# Designing a minibinder against a Eubacterium VapC toxin

A tyrosine on one of the target's helices is touched by two helices of the starting design, a 91-residue minibinder. The target is a type II toxin-antitoxin system VapC family toxin from Eubacterium. Every structure and change in binding here is computed, not measured.

Target sequence: MTILFDANAVLRFILNDNEEMANEVEEILQKETVSLSIEVLAEIVYVLEKVYSVSREDISEGLLYFIKNENIQLTVPDIAETALSTFATKKLDFVDCVLFAYHSNLHYEVFTFDKKLQRLLKNV

Starting binder: MSEQQEELFLAVLIIMFAARAAKKKKKKKKGGGGSSKEDKKEAEELIRRYLAAKSREERNRILREIQSYGYSDAILAFARELAEEFERRRQ

In silico complex, binder last:
Amino acid sequence: MTILFDANAVLRFILNDNEEMANEVEEILQKETVSLSIEVLAEIVYVLEKVYSVSREDISEGLLYFIKNENIQLTVPDIAETALSTFATKKLDFVDCVLFAYHSNLHYEVFTFDKKLQRLLKNV
Amino acid sequence: MSEQQEELFLAVLIIMFAARAAKKKKKKKKGGGGSSKEDKKEAEELIRRYLAAKSREERNRILREIQSYGYSDAILAFARELAEEFERRRQ
Repeated sequence: MTILFDANAVLRFILNDNEEMANEVEEILQKETVSLSIEVLAEIVYVLEKVYSVSREDISEGLLYFIKNENIQLTVPDIAETALSTFATKKLDFVDCVLFAYHSNLHYEVFTFDKKLQRLLKNV
Repeated sequence: MSEQQEELFLAVLIIMFAARAAKKKKKKKKGGGGSSKEDKKEAEELIRRYLAAKSREERNRILREIQSYGYSDAILAFARELAEEFERRRQ
């Protein structure tokens, strides 16, 4: 059986701001394989940065450890890892970091009007 | 505790306390509270017990103790040290 986590489930667990909900999420993670989509990961990043004021470096480090768990399966794990690492060091929105990850890892040509992303893509 | 479980709970430590540290910085101008420099050794022991705990109930108890003392800066500093040590073990 495949369970898909939404962003709120992950946030309750890693913020540990509701003990009962965090315990429920942990129980699932101890027993089941769960799926995490890149779209949900992007929402988590947005909330941590914009709502909770967590730094890009801490978001990247914490989420990289989180997604390493064997019971968490991402649809595009190599893309997620590269995007999180890029997010820590570049001043790009996370979705742009995902686009860069497709360019870097899978050699996609990325069309964009974003000047920061254009410059990063040139440093291929 | 397995390496995978250690990583999961390290993620919780980093994110949870980074969010709390950011919240404390917004309140810092009221004065006091949140200084944790002399508390580094105590934070280290609590974090190690948290990662070694064998039950969710024990982990929750330790987290409540850490949160009651306001060790966010010390916890973050030590969590980063553990992350560096963890990365060295993987190389």

The binder's first helix runs along a largely hydrophobic surface, while its third and fourth reach polar residues on the flanks. Each candidate is made from, and compared with, the best design so far.

## The first helix and its flanks

Is A11->S/I15->M/K26->E an improvement over the starting design?

Prediction: No, it is a large step backward. Binder S11 brings a hydroxyl against the target's Y65 and F66 rings and loses alanine's contact with G62. Binder M15 keeps isoleucine's partners, while E26 gives up lysine's hydrogen bond to target S53. Any of these could contribute.

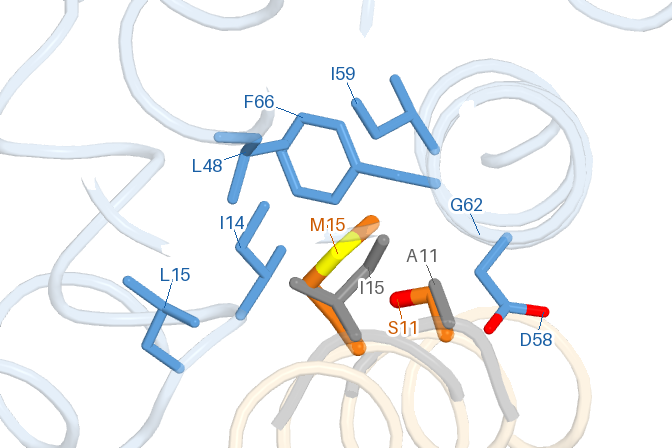
Binder I15->M and A11->S near target I14, L48, G62 and F66, with old side chains gray, new ones orange and target residues blue. Only one of the repeated predictions is pictured each time, with dashes for its possible hydrogen bonds; the text follows the consensus of the predictions, so the two can differ.

True or false: F9->M/A18->S/E87->K weakens binding.

Prediction: False; binding barely shifts. Binder S18 adds a hydrogen bond to target D58, but M9 loses contact with target F13 and E26, and K87 only grazes target Y65. Gains and losses may cancel.

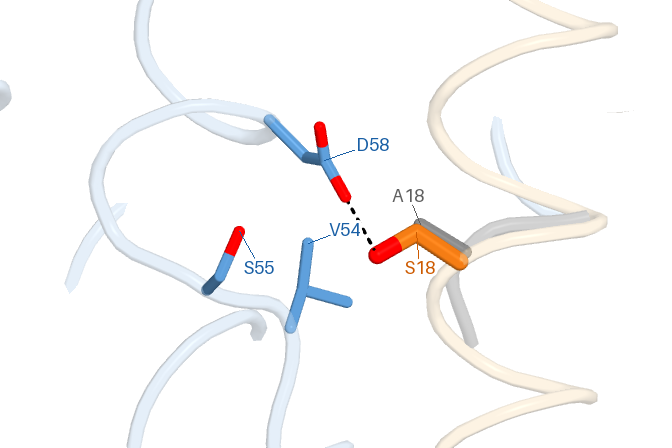
Binder A18->S near target V54, S55 and D58.

Does the binder bind worse after Q4->N/A11->G/I62->V?

Prediction: No, it binds better, and this becomes the best design so far. Binder N4 keeps the hydrogen bond to the backbone of target E70 and adds one to N69. Binder G11 only brushes target G62 and Y65, and V62 has no steady target contact. Losing a methyl at 11 may let the helix settle, since binder I15 now reaches target L63, but no replacement is tested alone.

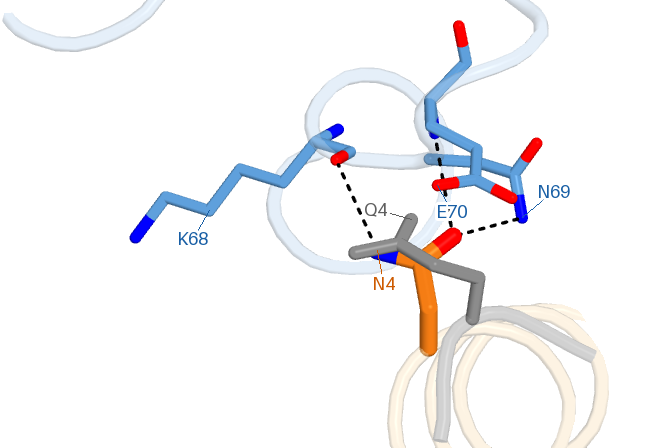
Binder Q4->N near target K68, N69 and E70.

## The polar rim and the Y52 edge

Explain what E7->D/N60->H/E87->K does to binding.

Prediction: It impairs binding. Binder H60 trades contact with target E19 for a hydrogen bond to E26, keeping one to N23. Binder D7 touches target Y65 and K68, and K87 swaps a hydrogen bond to Y65 for a salt bridge with E61. That shift brings binder E84 near target E61, a possible repulsion.

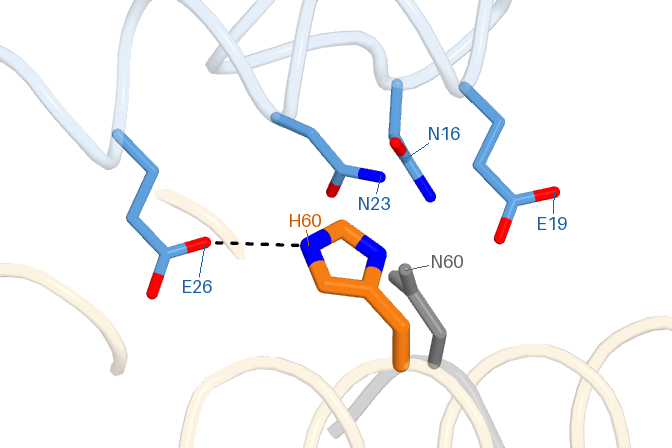
Binder N60->H near target E19, N23 and E26.

Does E7->S/A19->E/L63->F do anything to binding?

Prediction: Yes, it weakens it greatly, and no reliable bound arrangement emerges. Binder A19 previously rests against target Y52, where a longer, charged glutamate may fit poorly. Position 7 previously touches target Y65, and 63 grazes N16. Without a trustworthy structure, the cause stays uncertain.

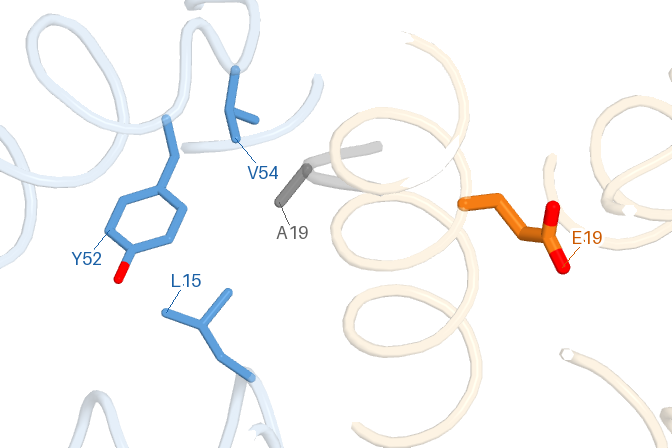
Binder A19->E near target L15, Y52 and V54, with the variant laid onto the earlier design's pose.

Predict the effect of E7->F/R56->H/R80->N on complex formation.

Prediction: Complex formation is disfavoured. Binder F7 lies against target Y65 and K68. However, H56 loses arginine's salt bridge to target E26 and hydrogen bond to N23, and N80 offers target D58 only a neutral hydrogen bond. Removing positive charges from this acidic rim is a plausible cause.

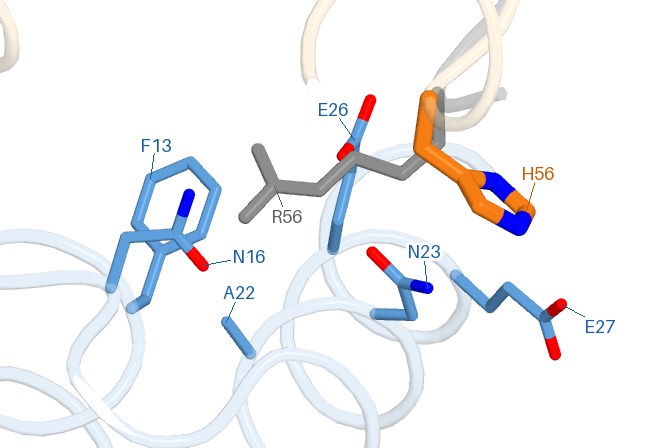
Binder R56->H near target N23, E26 and E27.

## The hydrophobic centre

Is I15->L an improvement over the best design so far?

Prediction: No, it is on par, so I15 stays. Leucine keeps the contacts with target I14, L48, G62 and L63 and adds I59. This hollow apparently accepts either branched hydrocarbon side chain.

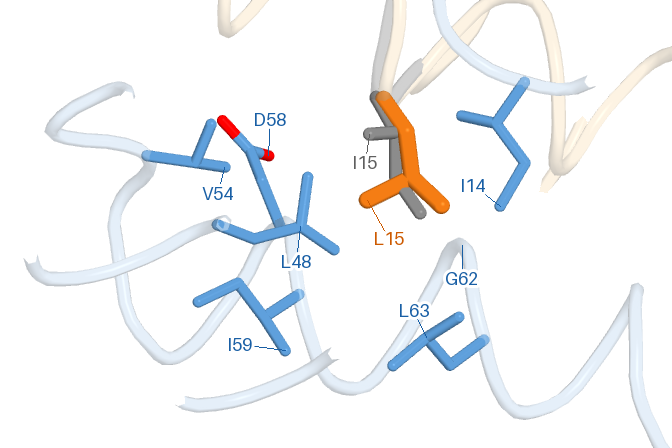
Binder I15->L near target I14, L48, I59, G62 and L63.

True or false: L8->K/V12->S/A18->R weakens binding.

Prediction: True, it becomes far weaker, and the binder cannot be placed reliably. Beforehand, binder L8 touches target F66 and N69, V12 covers F13 and I14, and A18 meets V54 and D58. Burying charged or polar groups here probably costs them water without supplying enough partners in return.

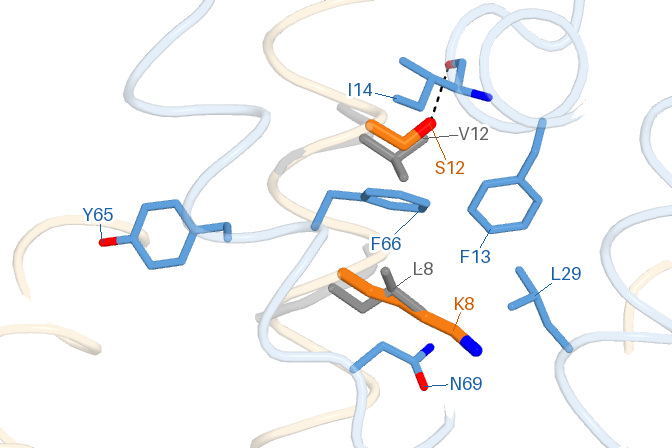
Binder L8->K and V12->S near target F13, I14, F66 and N69.

Does the binder bind worse after G11->A/V12->N/R90->N?

Prediction: Yes, much worse. Binder N12 replaces valine's nonpolar contact with hydrogen bonds to the backbone of target F13 and I14. Binder A11 fits against target I14, G62, Y65 and F66, and N90 removes a positive charge near target K68. Alanine at 11 is already present in the starting design, so a polar residue at 12 is the likelier source of so large a loss.

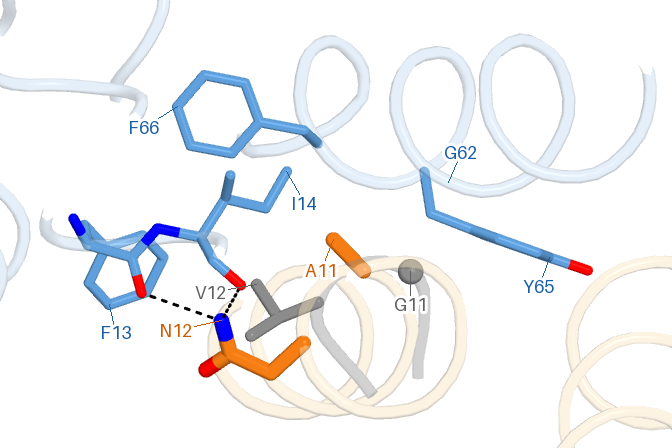
Binder V12->N and G11->A near target F13, I14, G62, Y65 and F66.

Explain what L8->F/A19->L/A22->L does to binding.

Prediction: It impairs binding severely. Binder F8 adds target F13 to leucine's partners, while L19 and L22 gain nothing beyond target Y52 and S53. Hydrogen bonds from binder N4 and Q5 to the target disappear. Added bulk may displace the helix, but the contacts do not show which replacement is responsible.

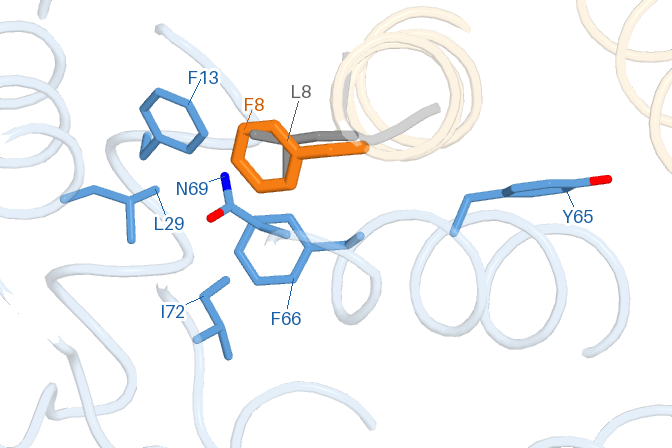
Binder L8->F near target F13, F66 and N69.

## Around target F66, K68 and N69

Does N4->Q/G11->V/M16->I do anything to binding?

Prediction: Yes, it weakens it sharply, leaving no dependable model of the complex. Glutamine at 4 simply restores the starting residue, and binder M16 previously only skims target I14, L15 and N16. Valine at 11, facing target G62 and Y65, may crowd the helices apart, although isoleucine at 16 could also contribute.

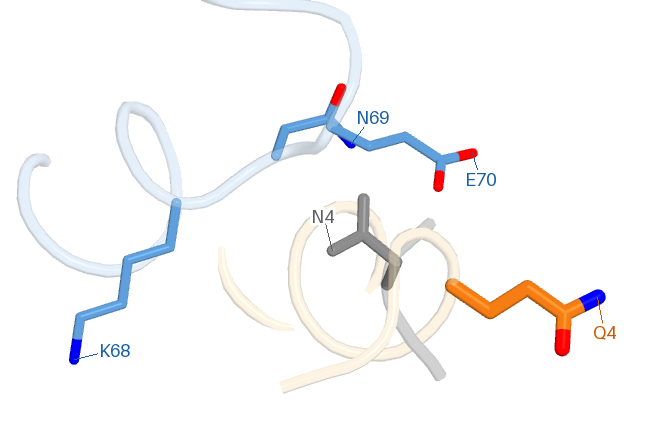
Binder N4->Q near target K68, N69 and E70, with the variant laid onto the earlier design's pose.

Predict the effect of L8->F alone on complex formation.

Prediction: Complex formation is favoured, and F8 is carried forward. The ring keeps target F66 and N69 and also reaches F13 and L29, apparently filling this hydrophobic pocket better than leucine. The same hydrogen bonds from binder N4 and Q5 vanish again, so they seem dispensable. The earlier loss with F8 therefore points to the leucines at 19 and 22, singly or together.

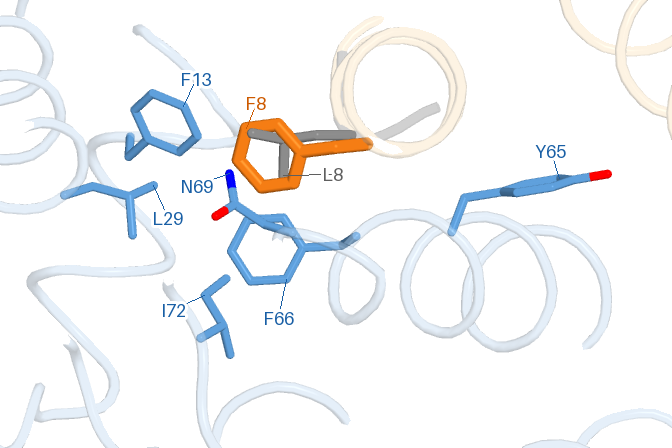
Binder L8->F near target F13, L29, F66 and N69.

Is E7->L/E42->K/F86->L an improvement over the best design so far?

Prediction: Yes, it is an improvement, and all three replacements are kept. Binder L7 meets target Y65 and K68 as glutamate does, but may better suit the ring and the lysine's hydrocarbon stem. Binder F8 now reaches target I72, and N4 hydrogen-bonds to target E70. Neither K42 nor L86 contacts the target steadily, though indirect effects remain possible.

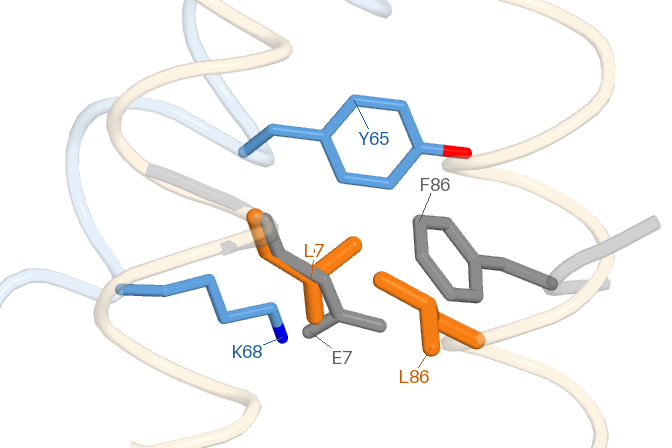
Binder E7->L and F86->L near target Y65 and K68.

True or false: F8->L/N60->K/L63->F weakens binding.

Prediction: True, it becomes weaker. Binder L8 loses target L29 and I72, consistent with the pocket preferring phenylalanine. Binder K60 also gives up the hydrogen bond to target N23, while F63 touches target N16 just as leucine does.

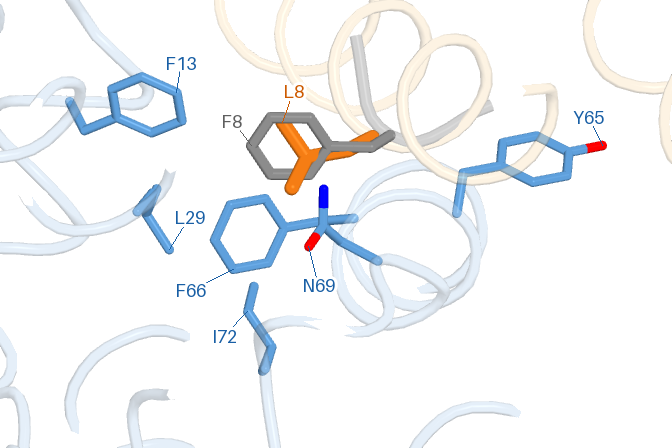
Binder F8->L near target F13, L29, F66 and I72.

## Around target L15, N16 and Y52

Does the binder bind worse after L7->E/A19->V/L63->N?

Prediction: Yes, it binds worse. Binder V19 adds target L15 and V54 to its contact with Y52, but a larger side chain need not fit better. Binder E7 returns a charge beside target Y65, and N63 nearly loses touch with target N16. The blame cannot be divided among them.

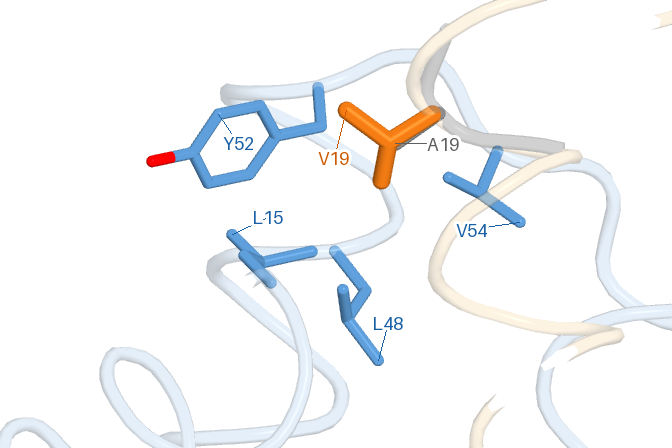
Binder A19->V near target L15, Y52 and V54.

Explain what M16->L/A19->E/L63->M does to binding.

Prediction: It impairs binding severely, and no credible bound structure is found. The replacements at binder 16 and 63, both near target N16, remain hydrophobic. Glutamate at 19, beside target Y52, is the main suspect, since both candidates carrying it end this way.

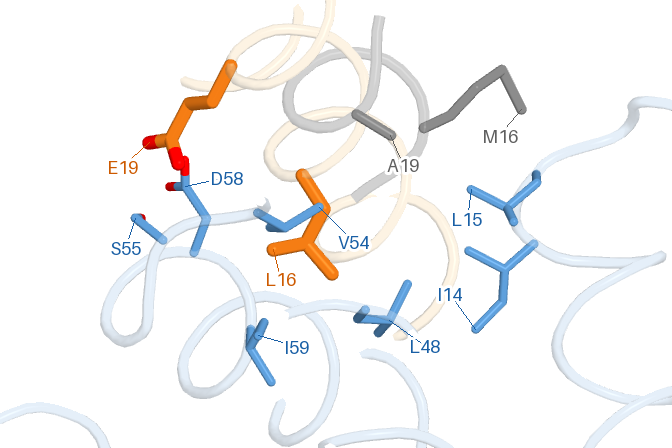
Binder M16->L and A19->E near target I14, L15, V54 and D58, with the variant laid onto the earlier design's pose.

## What this target wants

The best design overall carries Q4->N/E7->L/L8->F/A11->G/E42->K/I62->V/F86->L. It is predicted to bind far better than the starting design, with a confidently modelled interface.

Final binder: MSENQELFFLGVLIIMFAARAAKKKKKKKKGGGGSSKEDKKKAEELIRRYLAAKSREERNRVLREIQSYGYSDAILAFARELAEELERRRQ

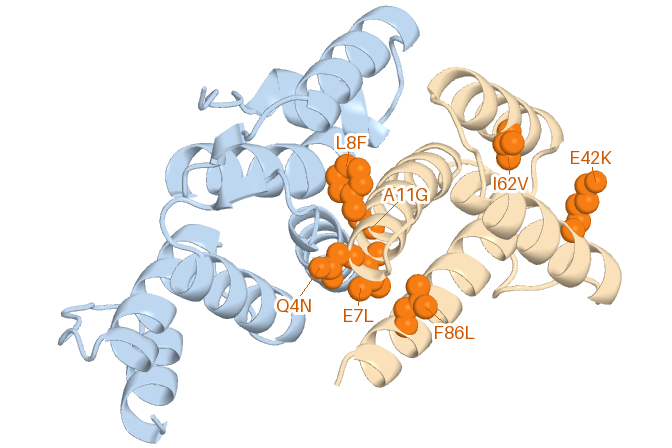
The whole final complex, with the target pale blue, the binder pale orange and side chains that differ from the start as orange spheres.

The predictions favor a first helix that alternates hydrophobic anchors with small residues. The clearest preference is phenylalanine at binder 8, among target F13, L29, F66 and I72. Binder 15 takes isoleucine or leucine against target I14 and L48. More tentatively, since they change only alongside other positions, binder 12 suits valine over target F13, and 7 suits leucine against target Y65 and K68. Glycine at 11 and alanine at 19 and 22 appear to suit places with little room.

Around this core, the predictions favor keeping binder R56 near target E26, R80 paired with target D58, and N60 hydrogen-bonded to target N23. The untested binder R59 and R64 add salt bridges to target E26 and E19.

They suggest avoiding polar side chains at binder 8 and 12, bulk at 11, 19 and 22, glutamate at 19, and the loss of positive charges facing the target's acidic rim.